The target is a putative addiction module antidote protein from Pseudomonadota.

Target sequence: MTLYARMEEAPDDAAFIAAALGDIARARGMSQLARDTGLGRESLYKALSGEGNPSFGTILKVIHALGLKLTATPAGPS

Starting antibody Fv, with heavy (H:) and light (L:) chains each numbered sequentially: VH: QVQLVQSGAEVKKPGASVKVSCKASGYRFAVFIIHWVRQAPGQGLEWMGYIKPRYGETKYNEKFKGKATMTSDTSASTAYMELSSLRSDDTAVYYCARSIMISMRMDYWGQGTTVTVSS VL: DIVMTQSPSTLSASVGDRVTITCKASQSIEDFLAWYQQKPGKAPKLLISDADFLESGVPSRFSGSGSGTEFTLTISSLQPDDFATYFCQQLYDPSLTFGQGTKLEIK

A model of the two together, with the target as the first chain:
Amino acid sequence: MTLYARMEEAPDDAAFIAAALGDIARARGMSQLARDTGLGRESLYKALSGEGNPSFGTILKVIHALGLKLTATPAGPS
Amino acid sequence: QVQLVQSGAEVKKPGASVKVSCKASGYRFAVFIIHWVRQAPGQGLEWMGYIKPRYGETKYNEKFKGKATMTSDTSASTAYMELSSLRSDDTAVYYCARSIMISMRMDYWGQGTTVTVSS
Amino acid sequence: DIVMTQSPSTLSASVGDRVTITCKASQSIEDFLAWYQQKPGKAPKLLISDADFLESGVPSRFSGSGSGTEFTLTISSLQPDDFATYFCQQLYDPSLTFGQGTKLEIK
């Protein structure tokens, strides 16, 4: 199951999405992520734990540091 | 408050199976990893594997492949570990513990389940 | 697997002593190391993450240091509550491994 598929299955579940970004961050390298975001490792753990309430700005920094782009597409019919 | 409550002690004969449960509360079960850790009498801690509950993704310590099977039921906030073909050297305390996905440090632990395998 | 070797296996000390426990990794694990305390009949308790980050609620007399392959846990002034077994754990490789443990006993 890719990150994309996980996020698409729960698009409104902020805790799950934060945790999924954390899973990717662990796989790609925490030291580089801390440098690229300017956040301490403790702050990244809290932001991406699924327990916190990270700011959208923090999530954007993580997304960009992971080499991802955030885009929005219209939701399909309900 | 975060809590992991495990099923009670088990006494089994060699060749049998046992299924240990780990019920979580106080947090979003699906967004955290559940690890299983064993401790034989008088011995240290040994990591057995983990499960990521949402999709059932598992990773096993090679030593326990074929011995342990880890599953979860997200609707019940419960993780399970089944041990098959029990032998006397499977006698141990078995812990569940959670971690966040970005770090594997185990911040909350269950109370442990003693499994005794004797003839 | 990354082998974690603790020393000493048993350490005898008195209340008020400064004690140091060492953990050595078979290869560099950067600072991806945790320390746990375990008392008889109880589950382990997380003390330190990232080699030197003291977890919430852990007394300030505990500290950790090290990076790469060698790490230490230090208790600056030993208290009666600190007599326990201590484990390090590497968190660098997904196949997690613990050290064999160090039992801290009353002298």

All structures and binding outcomes here are computed predictions, with no experiment behind them.

Problem: Is H:I102→V, in CDR-H3, a neutral change for binding?

Solution: Yes, it is predicted to be neutral. Isoleucine nestles among the target's G22, A25, M30, L44, Y45 and L48 (target residues carry no prefix). Valine, one carbon smaller, loses A25 and L44 but keeps the rest, which apparently suffices. The starting design stays.

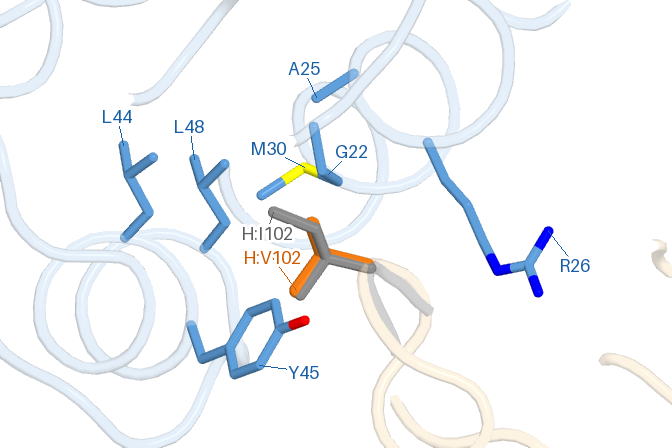
H:I102→V near target M30, Y45 and L48, with the old side chain gray, the new one orange and target residues blue. Throughout, dashed lines are the polar contacts of just the one model drawn; a bond that most other predictions lack is treated as absent in the text.

Problem: How does H:A30→F, in CDR-H1, affect affinity?

Solution: Predicted affinity decreases, so alanine stays. It has no steady target contact, and the phenylalanine variant cannot be placed reliably, so contacts do not explain the drop.

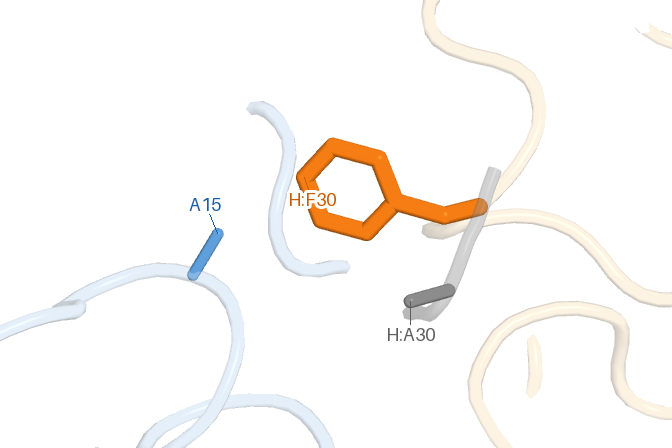
H:A30→F near target A15.

Problem: Does H:M104→Y, in CDR-H3, reduce affinity?

Solution: No, modelled affinity increases. Methionine only grazes R26, whereas tyrosine rests against it, plausibly because a flat ring suits arginine's flat guanidinium group. H:R105 also gains a salt bridge with E42, although that acid now sits near the similarly charged L:D50. This becomes the best design so far.

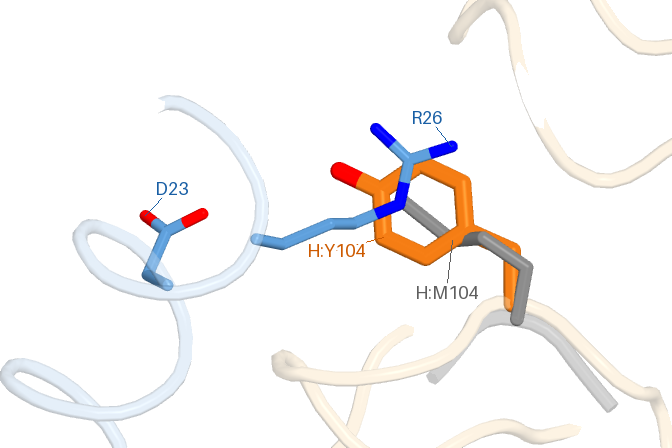
H:M104→Y with target D23 and R26.

Problem: Which way does binding move with H:F32→L, H:R98→Y and L:D31→T, in CDRs H1, H3 and L1?

Solution: Sharply downward in the prediction, and the set is dropped. Beforehand, H:F32 lies against E51, H:R98 forms a salt bridge with it, and L:D31 pairs with R41. The variant has no dependable placement. Removing both charges may matter, but this step cannot single out a replacement.

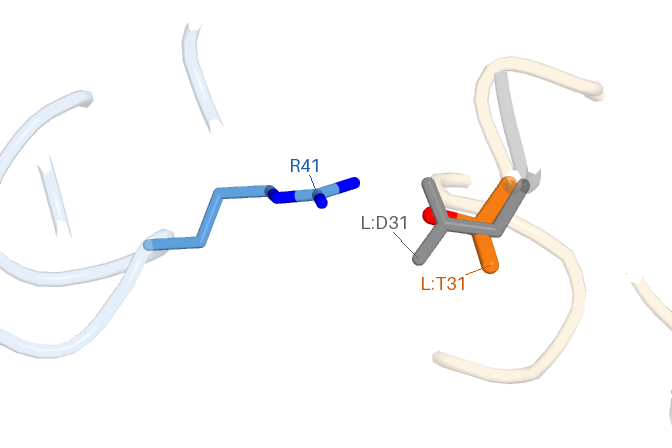
L:D31→T near target R41, with the variant overlaid on the earlier design's pose.

Problem: Does H:R105→L, in CDR-H3, make a better or a worse binder?

Solution: A worse one, as modelled. Leucine keeps arginine's contact with Y45 but cannot form its salt bridge with E42, which now lies near the acidic L:E55. New backbone hydrogen bonds linking H:I102 and H:S103 to R26 apparently fail to compensate. Arginine stays.

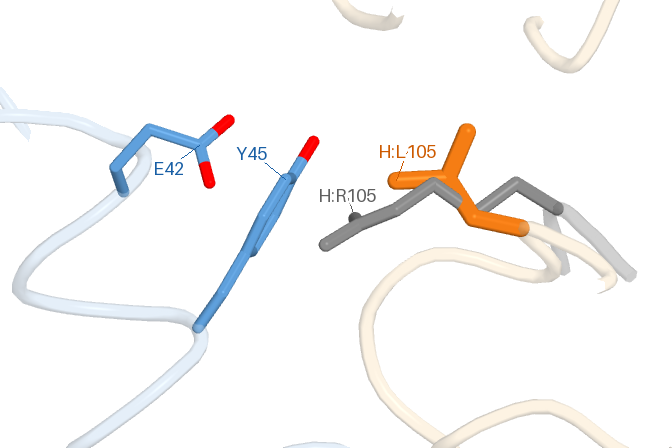
H:R105→L with target E42 and Y45.

Problem: Does H:S103→Y, in CDR-H3, do anything to binding at all?

Solution: Not really; predicted binding is similar, and serine stays. Both side chains touch Y45. With tyrosine, H:V31 gains contact with A19 while H:R105 loses E42 and Y45, and L:D50 no longer crowds E42's negative charge. These shifts may cancel out.

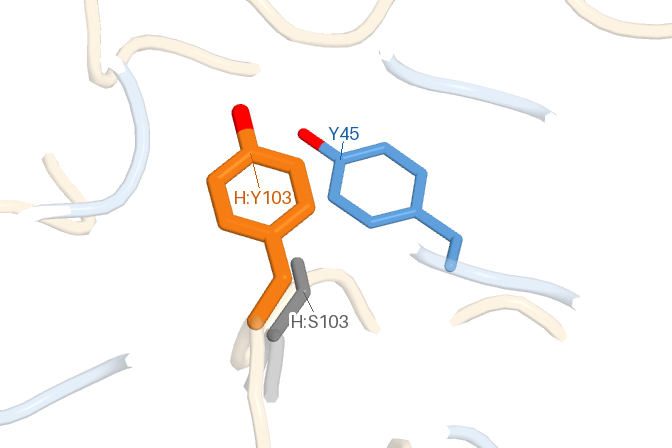
H:S103→Y beside target Y45.

Problem: Are H:K52→Y and H:Y55→R in CDR-H2, plus H:M101→V in CDR-H3, neutral together?

Solution: No, they are predicted to be detrimental, and none is kept. H:Y52 offers D23 a hydrogen bond in place of a salt bridge. H:R55 pairs with D23, but gives up tyrosine's packing against M1, R6, E9 and F16 and puts a positive charge beside R6. H:V101 touches G22 instead of A19 and D23. Neighbouring salt bridges also rearrange, leaving no single clear cause.

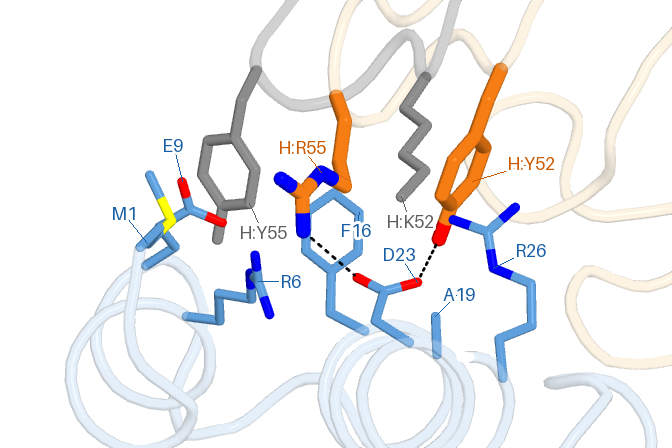
H:Y55→R and H:K52→Y near target R6, E9, F16 and D23.

Problem: What is the effect of H:R105→A, in CDR-H3, on affinity?

Solution: Computed affinity decreases. Alanine reaches neither E42 nor Y45. Since leucine retains Y45 and also falls behind, the missing positive charge is the likelier shared cause. Arginine stays.

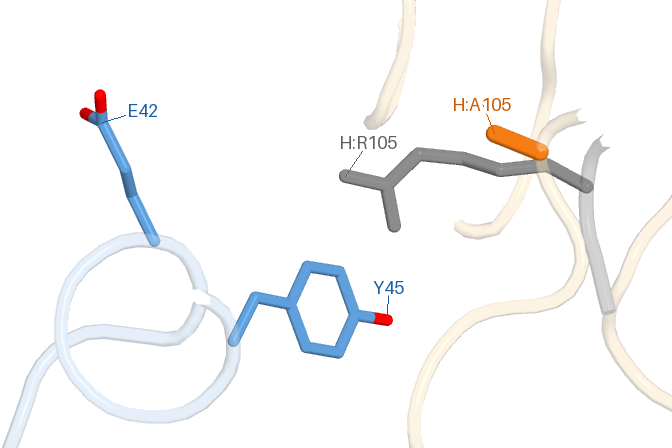
H:R105→A with target E42 and Y45.

Problem: Do H:R28→K, H:I102→V and L:P94→D, in CDRs H1, H3 and L3, reduce affinity?

Solution: No, affinity is predicted to increase, and all three carry forward. Where proline merely brushes R26, L:D94 forms a salt bridge. H:K28 keeps A15 but lacks arginine's bridge to D13 in this model, and H:V102 loses A25. Because valine alone is neutral in the starting design, the new R26 pairing is a plausible source of the gain, though no step isolates it.

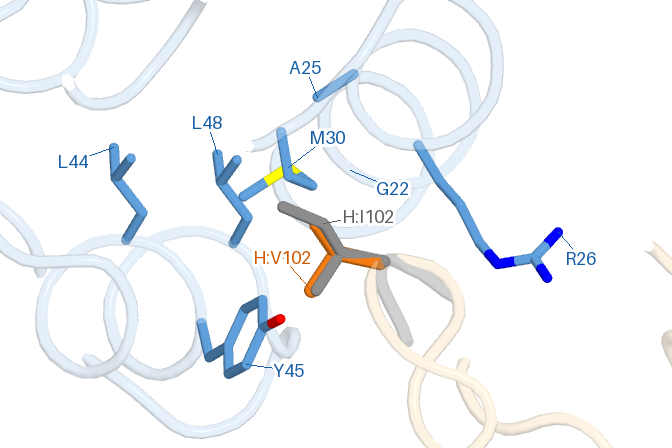
H:I102→V among target G22, A25, M30, Y45 and L48.

Problem: Which direction does binding move with H:R54→L, in CDR-H2?

Solution: Upward, in the prediction. Leucine gives up a salt bridge with D13, keeps F16 and adds P11. Nearby, H:A30 reaches F16 and H:V31 reaches A19, while H:Y55 trades its E9 and F16 contacts for a hydrogen bond to D23. The nonpolar rings of P11 and F16 seem to suit a hydrophobic neighbour, which costs less than arginine to pull out of water. This is now the best design so far.

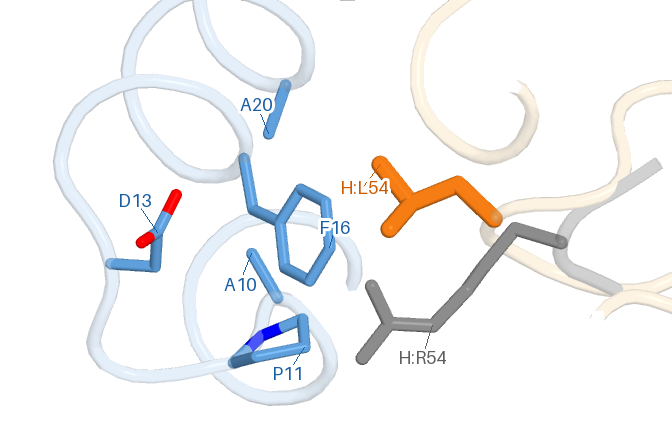
H:R54→L with target P11, D13 and F16.

Problem: Would you expect a better or a worse binder from H:R105→K, in CDR-H3?

Solution: Neither; predicted binding stays comparable. In the best design so far, arginine lies against Y45 without bridging to E42. Lysine makes that bridge but loses Y45. Together with the leucine and alanine results, this suggests that positive charge matters more than either particular contact. Arginine stays.

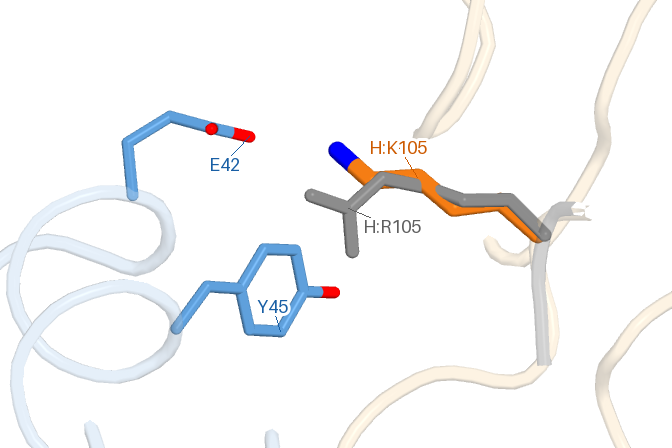
H:R105→K with target E42 and Y45.

Problem: Does H:K28→T, in CDR-H1, change binding at all?

Solution: Not appreciably, as modelled. In the best design so far, lysine does bridge to D13, and it touches A15 and F16. Threonine exchanges these for a backbone hydrogen bond with E51, so a charge here seems dispensable. Lysine is retained.

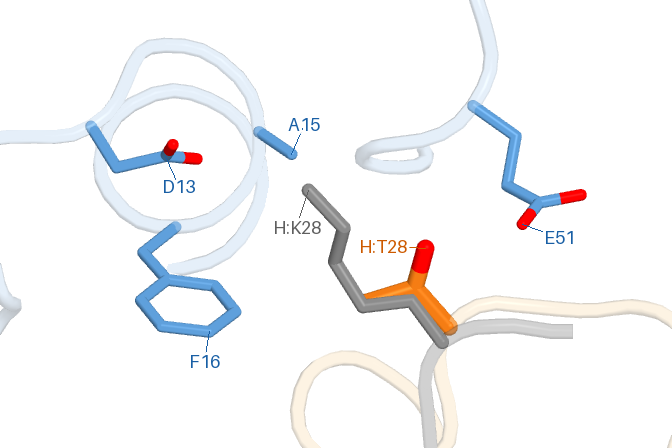
H:K28→T with target D13, A15, F16 and E51.

Problem: Is combining H:A30→I, H:Y55→R and L:F32→Y, in CDRs H1, H2 and L1, neutral for binding?

Solution: No, the computed effect is detrimental, and the set is dropped. H:I30 still touches F16. H:R55 pairs with E9 but loses the hydrogen bond to D23 and brings like charge near R6. L:Y32 keeps M30 and hydrogen bonds to the backbone of M30 and S31, but loses R41. H:L54 also slips off P11. Repulsion from R6 could contribute in both steps containing H:R55, though neither tests it alone.

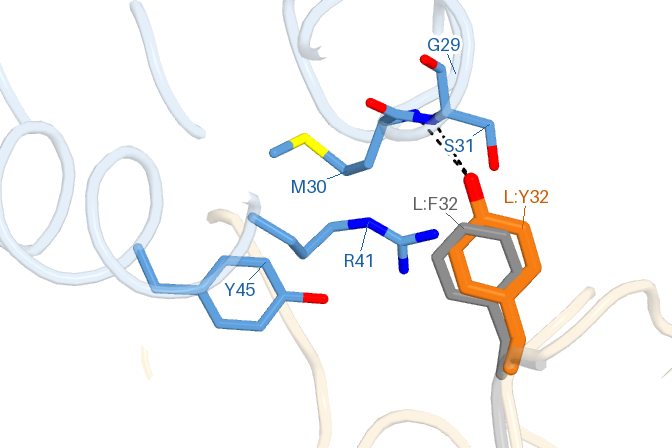
L:F32→Y near target M30, S31 and R41.

Problem: How do H:S99→T, H:M101→G and H:R105→A, all in CDR-H3, affect affinity?

Solution: Predicted affinity falls steeply, and none is kept. Beforehand, H:S99 has no steady target contact, H:M101 rests on A19 and D23, and H:R105 meets Y45. The variant's placement is too uncertain to read new contacts. H:R105→A is already unfavourable alone, and glycine may add to the cost by removing packing and loosening the loop.

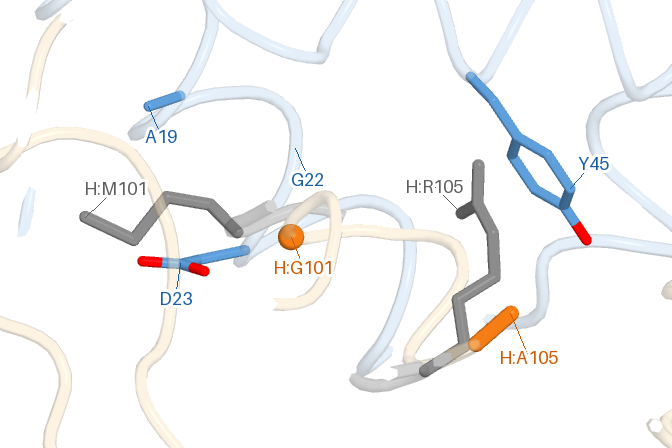
H:M101→G and H:R105→A with target A19, G22, D23 and Y45.

Problem: Do H:A30→K, L:F32→L and L:L96→R, in CDRs H1, L1 and L3, reduce affinity?

Solution: Yes, modelled affinity decreases. H:K30 loses alanine's contact with F16, and L:L32 loses the ring's contacts with M30 and R41. L:R96 puts a positive charge near R26, which leucine only skims. Contacts from H:V31 to F16, H:L54 to P11 and L:E30 to S31 also vanish. Lost packing and repulsion may both contribute, and the set is dropped.

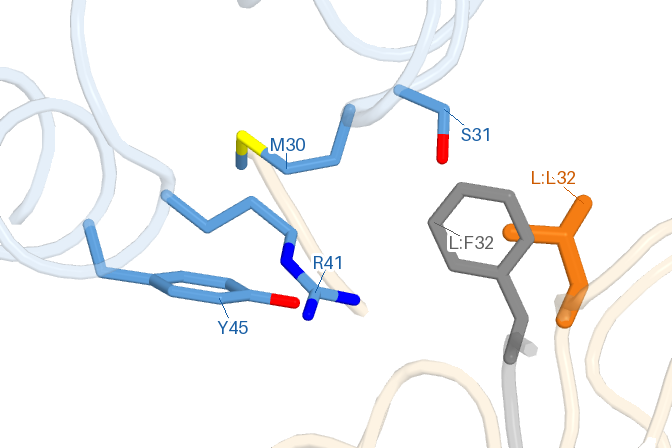
L:F32→L with target M30, S31, R41 and Y45.

The best design overall carries H:R28→K, H:R54→L, H:I102→V, H:M104→Y and L:P94→D. Its predicted binding ranks far above the start's, with moderate confidence in the modelled interface.

Final sequence: VH: QVQLVQSGAEVKKPGASVKVSCKASGYKFAVFIIHWVRQAPGQGLEWMGYIKPLYGETKYNEKFKGKATMTSDTSASTAYMELSSLRSDDTAVYYCARSIMVSYRMDYWGQGTTVTVSS VL: DIVMTQSPSTLSASVGDRVTITCKASQSIEDFLAWYQQKPGKAPKLLISDADFLESGVPSRFSGSGSGTEFTLTISSLQPDDFATYFCQQLYDDSLTFGQGTKLEIK

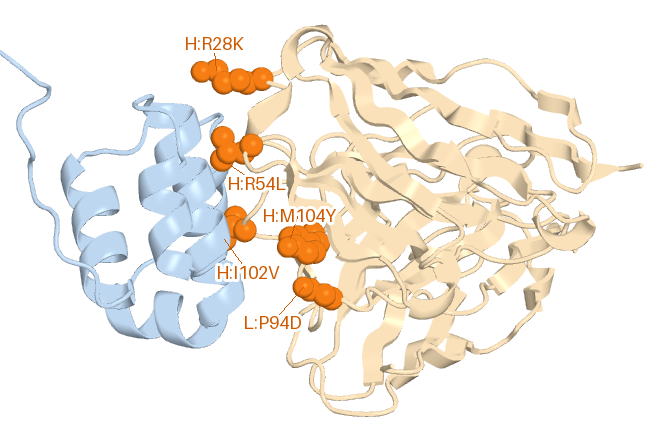
The final complex, with the target pale blue, the binder pale orange and side chains that differ from the start as orange spheres.

For this target, the predictions favour a hydrophobic CDR-H3 lying across the helices: H:I100 on Y45 and S49, H:M101 on A19 and D23, and valine or isoleucine at H:102 among G22, M30, Y45 and L48. The clearest individual gains come from an aromatic tyrosine at H:104 against R26 and a nonpolar leucine at H:54 against P11 and F16.

Around that core, they favour complementary charges: arginine or lysine at H:105 near E42, an acid at L:94 for R26, acids at L:31 and L:50 for R41, and lysine at H:52 for D23. The best design also keeps aromatic rings at H:32, H:55 and L:32. Of these positions, only H:105 is tested alone.

The predictions argue against leucine or alanine at H:105 and a bulky phenylalanine at H:30. More tentatively, since the evidence comes from combined replacements, they discourage glycine at H:101, stripping away the partners of E51 and R41, and placing arginine at H:55 or L:96, where it faces the target's own R6 or R26.